The target is (R)-mandelonitrile lyase from Granulicella tundricola.

Target sequence: MEIKRVGSQASGKGPADWFTGTVRIDPLFQAPDPALVAGASVTFEPGARTAWHTHPLGQTLIVTAGCGWAQREGGAVEEIHPGDVVWFSPGEKHWHGAAPTTAMTHLAIQERLDGKAVDWMEHVTDEQYRR

Starting minibinder sequence: SEFDELFLQLATSKNLKKVLKKLKKFAKKNKKIMSKKQRKLAKKLIKEAEGMDPDDYDDYFDLLMAILLVANNGAVFG

A model of the two together, with the target as the first chain:
């Protein structure tokens, strides 16, 4: 049994190559071998969001605070709220972030496949975001 | 894990330049689990850190954390 205490782990800023706006990443866990799952808490300032991306084994989001927006390629922008659980299928191109006027925090949980958990693509333009 | 060790060192070290050296080695070891774009980003961030004044602690710390997250390809998923 391993307990990672609140406040014992460092916080990082999301790289601008993968995020628009200010994003704070709080790593939570990376399971030891043979498990392949990892998780983080991610906080978006209003209007901040990920680039378009995919996960080889999918991704789970659990919204914990604020008001979020999420979209799969070819779908509508969906509003998400604390307590909502979002599932993105393997290979499904998507983005997520905060609504324009409210910050958002979610847990993000995904699995590695051959050491890789994500493929980052293009930034979400203001035009795409506002739709 | 080596990720957990580096993460702890970022949180507790008095000498972040030494941590940068370890992050460079970590990124080199993890080359195969990073995509081409991720390897480019890691190199860019490392070069930026090498040119940055460590006395600008908040920005330097955030940069080193970004390097760790990029090189680990499992920690940064919005």
């Amino acid at each position: 049994m391993e307990i990672k205490r609140v406040g014992s782990q460092a916080s990082g800023k999301g790289p601008a190559d993968w995020f628009t706006g200010t994003v704070r990443i709080d790593p939570l866990f990376q399971a030891p071998d043979p498990a392949l799952v990892a998780g983080a808490s991610v906080t978006f300032e209003p209007g901040a969001r990920t680039a378009w991306h995919t996960h080889p084994l999918g991704q789970t989001l659990i919204v914990t605070a604020g008001c979020g927006w999420a979209q799969r390629e070819g779908g509508a922008v969906e509003e998400i709220h604390p307590g909502d659980v979002v599932w993105f299928s393997p290979g499904e191109k998507h983005w997520h972030g905060a609504a324009p006027t409210t910050a958002m925090t979610h847990l993000a949980i995904q699995e590695r496949l051959d050491g890789k958990a994500v493929d980052w693509m293009e930034h979400v333009t203001d035009e795409q975001y506002r739709r | 894990s080596e990720f957990d060790e580096l993460f702890l060192q970022l949180a507790t070290s008095k000498n972040l330049k030494k941590v940068l050296k370890k992050l460079k080695k970590f990124a080199k070891k993890n080359k195969k689990i990073m995509s081409k774009k991720q390897r480019k980003l890691a190199k860019k961030l490392i070069k930026e850190a090498e040119g940055m004044d460590p006395d600008d602690y908040d920005d330097y710390f955030d940069l080193l954390m970004a390097i760790l997250l990029v090189a680990n390809n499992g920690a940064v998923f919005g």

All structures and binding effects described here are model predictions, and experiments might show otherwise.

### Candidate 1: position 69

The first candidate has methionine in place of Leu69, a helix 4 residue that only grazes the target's Ile25 and Pro27. It performs about as well as the starting design in silico, so the start remains the current lead. Met69 rests against target Pro15 and Ile25 and further packing appears elsewhere, but the binder's Gly78 loses its backbone hydrogen bond to target His96. These changes may offset one another.

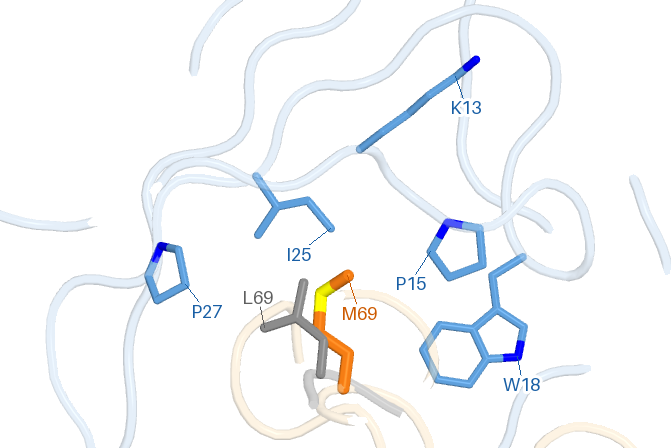
Methionine in place of Leu69 near target Pro15, Ile25 and Pro27, with the old side chain in gray, the new one in orange and target residues in blue. These views use one predicted model apiece and draw its polar contacts as dashes; a bond that most other predictions lack is treated as absent in the text.

### Candidate 2: positions 44, 77 and 78

Histidine in place of Lys44 alters a helix 3 residue that forms a salt bridge with target Asp17. In the binder's C-terminal loop, isoleucine takes the place of Phe77, which brushes target residues including His55 and Trp120, and leucine that of Gly78, whose backbone bonds to target His96. The result is a predicted loss. No reliable bound structure emerges, so although giving up the lysine's charge is a plausible cost, no single mutation can be blamed.

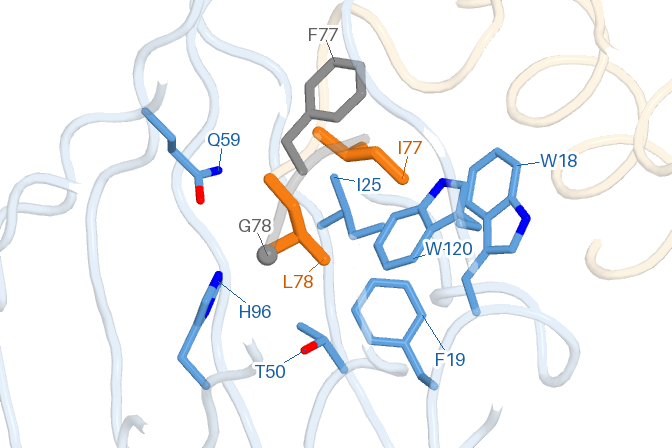
Leucine in place of Gly78 and isoleucine in place of Phe77, with target Phe19, His96 and Trp120.

### Candidate 3: positions 41, 74 and 76

Here asparagine stands in place of Leu41, which lies in helix 3 against target Asp17 and Trp18. The loop receives arginine in place of Gly74, which has no consistent partner, and phenylalanine in place of Val76, which just reaches target Ile25. This candidate underperforms the current lead in silico. Its position on the target is uncertain, leaving only the conjecture that a polar asparagine covers the tryptophan ring less well than leucine.

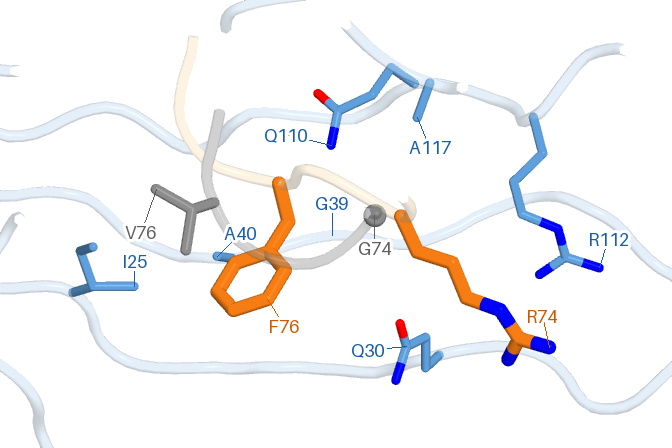
Phenylalanine in place of Val76 and arginine in place of Gly74, with target Ile25, Gln30 and Arg112.

### Candidate 4: positions 41, 72 and 73

This candidate combines phenylalanine in place of Leu41, proline in place of Asn72 and glutamate in place of Asn73. The leucine covers target Asp17 and Trp18, Asn72 ends helix 4 with a hydrogen bond to target Gln30, and Asn73 leans on target Lys116 from the loop. A loss is predicted. There is no dependable model of the complex to explain it, though proline cannot reproduce the asparagine's side-chain bond and may distort the helix end.

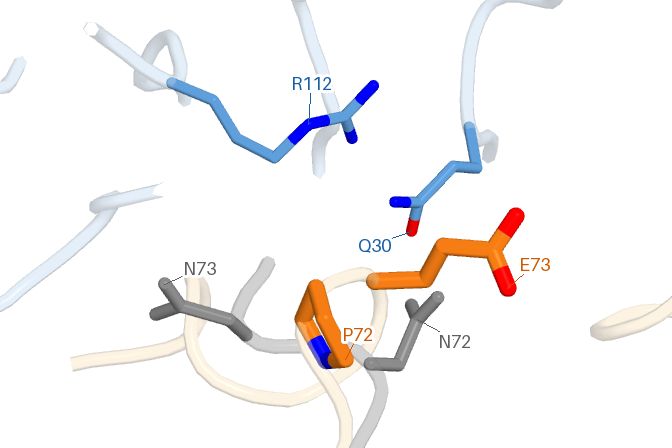
Glutamate in place of Asn73 and proline in place of Asn72, with target Gln30 and Arg112 and the old binder overlaid on the new pose.

### Candidate 5: positions 12, 33 and 72

Serine in place of Thr12 changes a helix 1 residue with no lasting target contact. It comes with asparagine in place of Ile33, which meets target Gly115 from helix 2, and threonine in place of Asn72, the partner of target Gln30. Together they underperform in silico. The binder cannot be placed with confidence, and the cause stays unresolved.

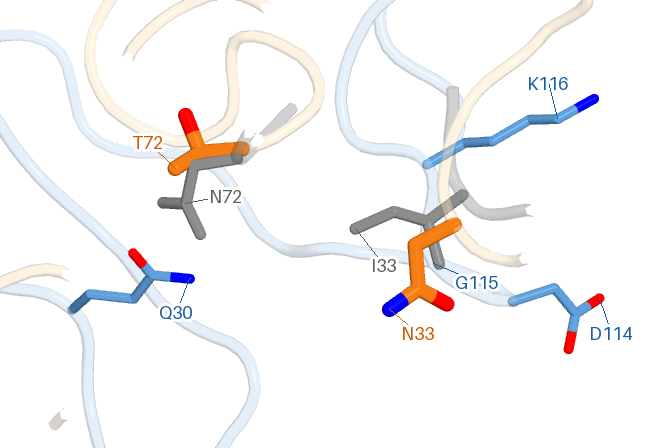
Asparagine in place of Ile33 and threonine in place of Asn72, with target Gln30, Gly115 and Lys116.

### Candidate 6: position 78

The sole mutation is valine in place of Gly78, the terminal residue whose backbone bonds to target His96. Predicted performance is essentially unchanged, and glycine is kept. Val78 nestles against target Phe19, Ile25 and Trp120, while its backbone bonds to target His55 and Gln59 instead. The site appears able to house a small nonpolar side chain, but the rearrangement brings no net advantage.

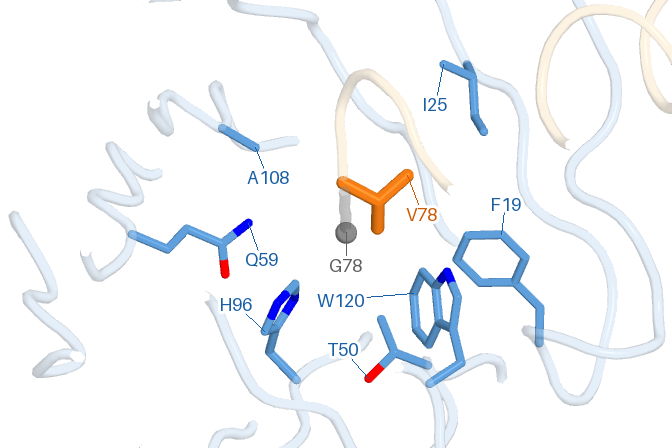
Valine in place of Gly78 among target Phe19, Ile25, Gln59, His96 and Trp120.

### Candidate 7: positions 38, 72 and 73

Phenylalanine in place of Gln38 changes a helix 3 residue lying on target Trp18. Glutamine in place of Asn72 and arginine in place of Asn73 alter the contacts with target Gln30 and Lys116, respectively. The combination gives a predicted loss, and the start is still the current lead. Arginine might be repelled by the target lysine, but the modelled complex is too uncertain to confirm this.

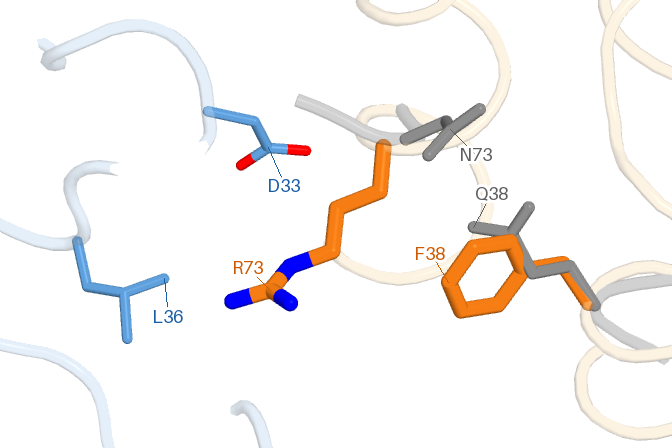
Arginine in place of Asn73 and phenylalanine in place of Gln38, with target Asp33 and Leu36 and the old binder overlaid on the new pose.

### Candidate 8: positions 7, 38 and 66

Asparagine in place of Phe7 removes a helix 1 ring that rests on target Gln9, Ala10 and Pro27. Alongside it are methionine in place of Gln38, which touches target Trp18, and glutamine in place of Ala66, a helix 4 residue without a regular partner. This candidate outperforms the start by a large margin in silico and becomes the current lead.

Asn7 stays against target Gln9 and Ala10 and hydrogen bonds to the latter's backbone. Gln66 bonds to the backbone of target Lys13 and contacts Pro15. Met38 only skims target Val118 and Trp120, while the binder's Lys37 now meets target Trp18 and pairs with Asp119. Amide side chains plausibly suit the exposed backbone of the target loop around Ala10 and Lys13, although the three mutations' shares cannot be separated.

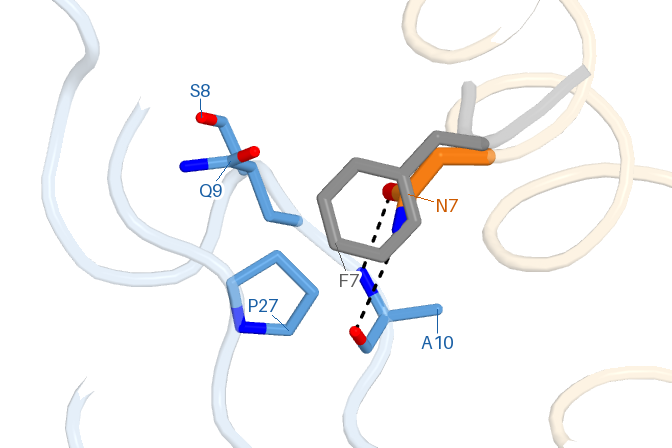
Asparagine in place of Phe7 beside target Ser8, Gln9, Ala10 and Pro27.

### Candidate 9: position 33

Glutamate in place of Ile33 puts a charge in helix 2, where the current lead makes only glancing contact with target Gly115 and Lys116. Neither a gain nor a loss is predicted, so isoleucine stays. Glu33 is just as loosely engaged and forms no salt bridge with the lysine, which suggests a tolerant position at the rim of the interface.

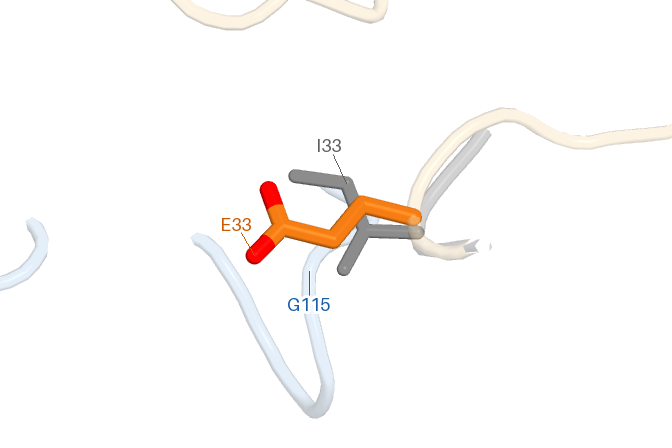
Glutamate in place of Ile33 near target Gly115.

### Candidate 10: position 7

Glutamine in place of Asn7 lengthens the amide that contacts target Gln9 and bonds to the backbone of target Ala10. The candidate roughly matches the current lead in silico and is not adopted. Gln7 loses the hydrogen bond but reaches target Pro27, and the binder's Met38 settles onto target Trp18 and Val118 as its Lys37 disengages. The bond thus seems dispensable, perhaps because added packing compensates.

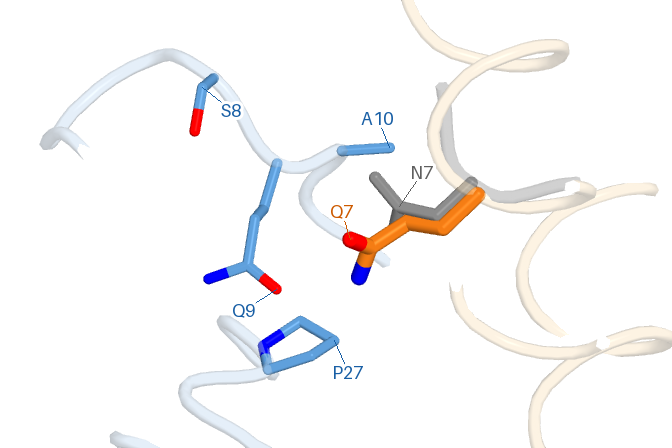
Glutamine in place of Asn7 beside target Gln9, Ala10 and Pro27.

### Candidate 11: position 78

Serine is introduced in place of Gly78, whose backbone in the current lead bonds to target His53, His55 and Gln59. A slight predicted loss follows, and glycine is retained. Ser78 bonds to target His55 and Gln59 and touches Trp120, but the His53 bond disappears, as does the salt bridge from binder Lys37 to target Asp119. As with valine, a side chain here seems to exchange contacts without improving the overall fit.

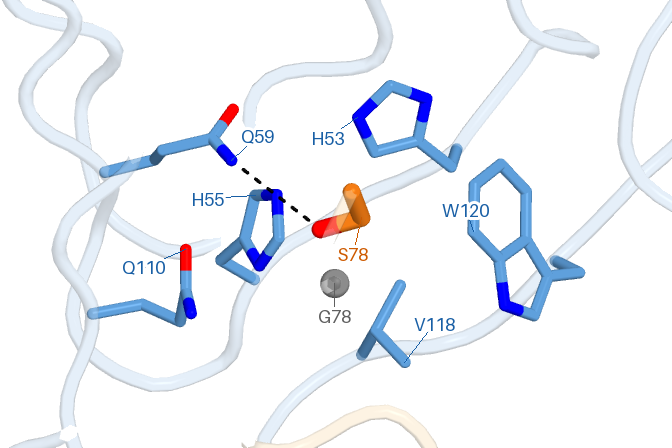
Serine in place of Gly78 with target His53, His55, Gln59 and Trp120.

### Candidate 12: position 77

This candidate has methionine in place of Phe77, the loop residue that now sits against target Phe19, Ile25 and Trp120. It outperforms the current lead in silico and replaces it. Met77 keeps those partners and adds target Pro15 and Trp18. A flexible nonpolar chain probably follows this aromatic surface better than a rigid ring, enough to outweigh the backbone bonds lost from binder Val76 to target Ala40 and from binder Gly78 to target His53.

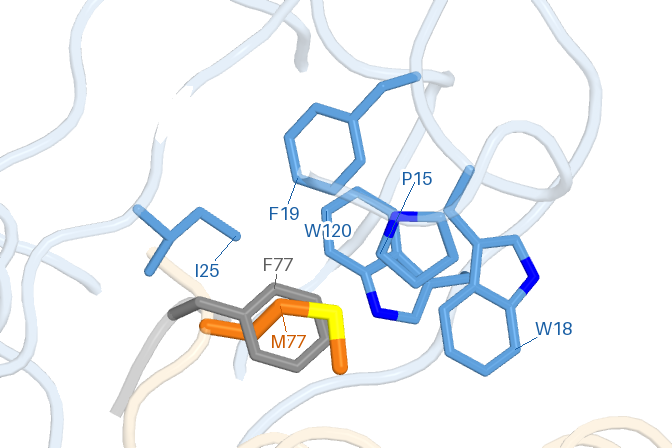
Methionine in place of Phe77 among target Pro15, Trp18, Phe19, Ile25 and Trp120.

### Candidate 13: positions 11, 73 and 76

Lysine in place of Ala11 extends a helix 1 residue that touches target Ala10. The loop takes glycine in place of Asn73, now bonded to the backbone of target Gly115, and phenylalanine in place of Val76, which hovers over the target strands around Phe29 and Gly39. The outcome is a predicted gain, and all three mutations pass into the current lead.

Lys11 lies along target Ser8 to Ala10 and bonds to the backbone of target Gly7 and Ser8. Phe76 covers target Pro27, Phe29, Gln30 and Ala38 to Ala40, whose small side chains likely leave room for a ring, while Gly73 makes little contact. Both larger residues may help, but neither is tested alone, and Phe76 also appears in the underperforming third candidate.

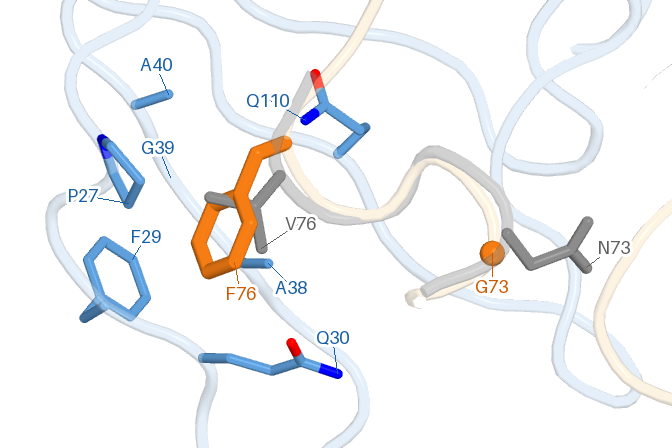
Phenylalanine in place of Val76 and glycine in place of Asn73, with target Pro27, Phe29, Gln30 and Ala38 to Ala40.

### Candidate 14: positions 7, 65 and 75

Valine in place of Asn7 removes the amide bonded to target Ala10, and glutamine in place of Met65 alters a helix 4 residue lying across target Ala10, Ser11 and Gly12. Isoleucine in place of Ala75 enlarges a loop residue whose backbone bonds to target Gln110. The predicted loss is large, and the current lead stands.

The contacts do not readily explain its size: Gln65 keeps its partners and adds a bond to the target Ala10 backbone, and Ile75 keeps its bond while reaching target Ala38, Arg112 and Ala117. Val7 lacks the hydrogen bond, but so does the tolerated Gln7. Burying a polar group at position 65 may be costly, as may the withdrawal of binder Lys11 from target Gln9 and Ala10.

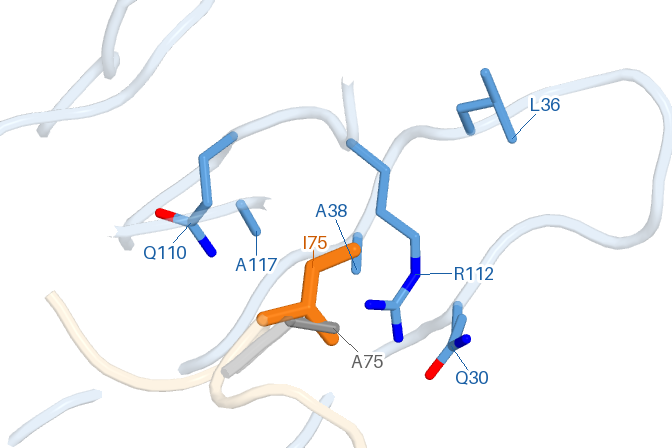
Isoleucine in place of Ala75 with target Ala38, Gln110, Arg112 and Ala117.

### The best design and what the predictions favor

Candidate 13 is the best overall and far outperforms the start in silico. It differs from the start in carrying Asn7, Lys11, Met38, Gln66, Gly73, Phe76 and Met77, and its interface is modelled with confidence.

Final sequence: SEFDELNLQLKTSKNLKKVLKKLKKFAKKNKKIMSKKMRKLAKKLIKEAEGMDPDDYDDYFDLLMQILLVANGGAFMG

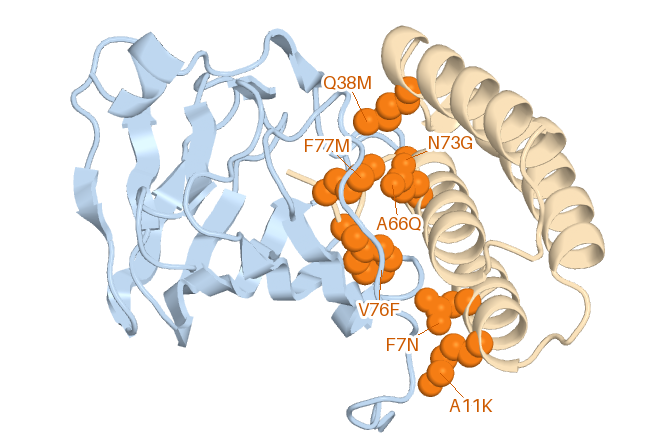
The whole final complex, with the target in pale blue, the binder in pale orange and side chains that differ from the start as orange spheres.

Along the target loop from Gly7 to Pro15, the predictions favor side chains that can both pack and offer hydrogen bonds: an amide at binder position 7, lysine at 11 and glutamine at 66, beside nonpolar Phe61, Met65 and Leu69. Support for the polar residues comes mostly from combined mutations. Target Trp18 is covered by the binder's hydrophobic Met38, Leu41 and Val70. Binder Asp4, Lys44 and Asp62 supply complementary charges for target Lys4, Asp17 and Arg24, respectively.

In the binder's C-terminal loop, the predictions favor a flexible hydrophobic residue at 77, where methionine gives the only gain traced to one mutation. An aromatic ring at 76 fits the target strands, and neither valine nor serine improves on glycine at 78. They argue against replacing Leu41 or Asn72, and against combining Val7, Gln65 and Ile75, though these warnings all rest on grouped mutations. Extra contacts alone do not guarantee stronger predicted binding.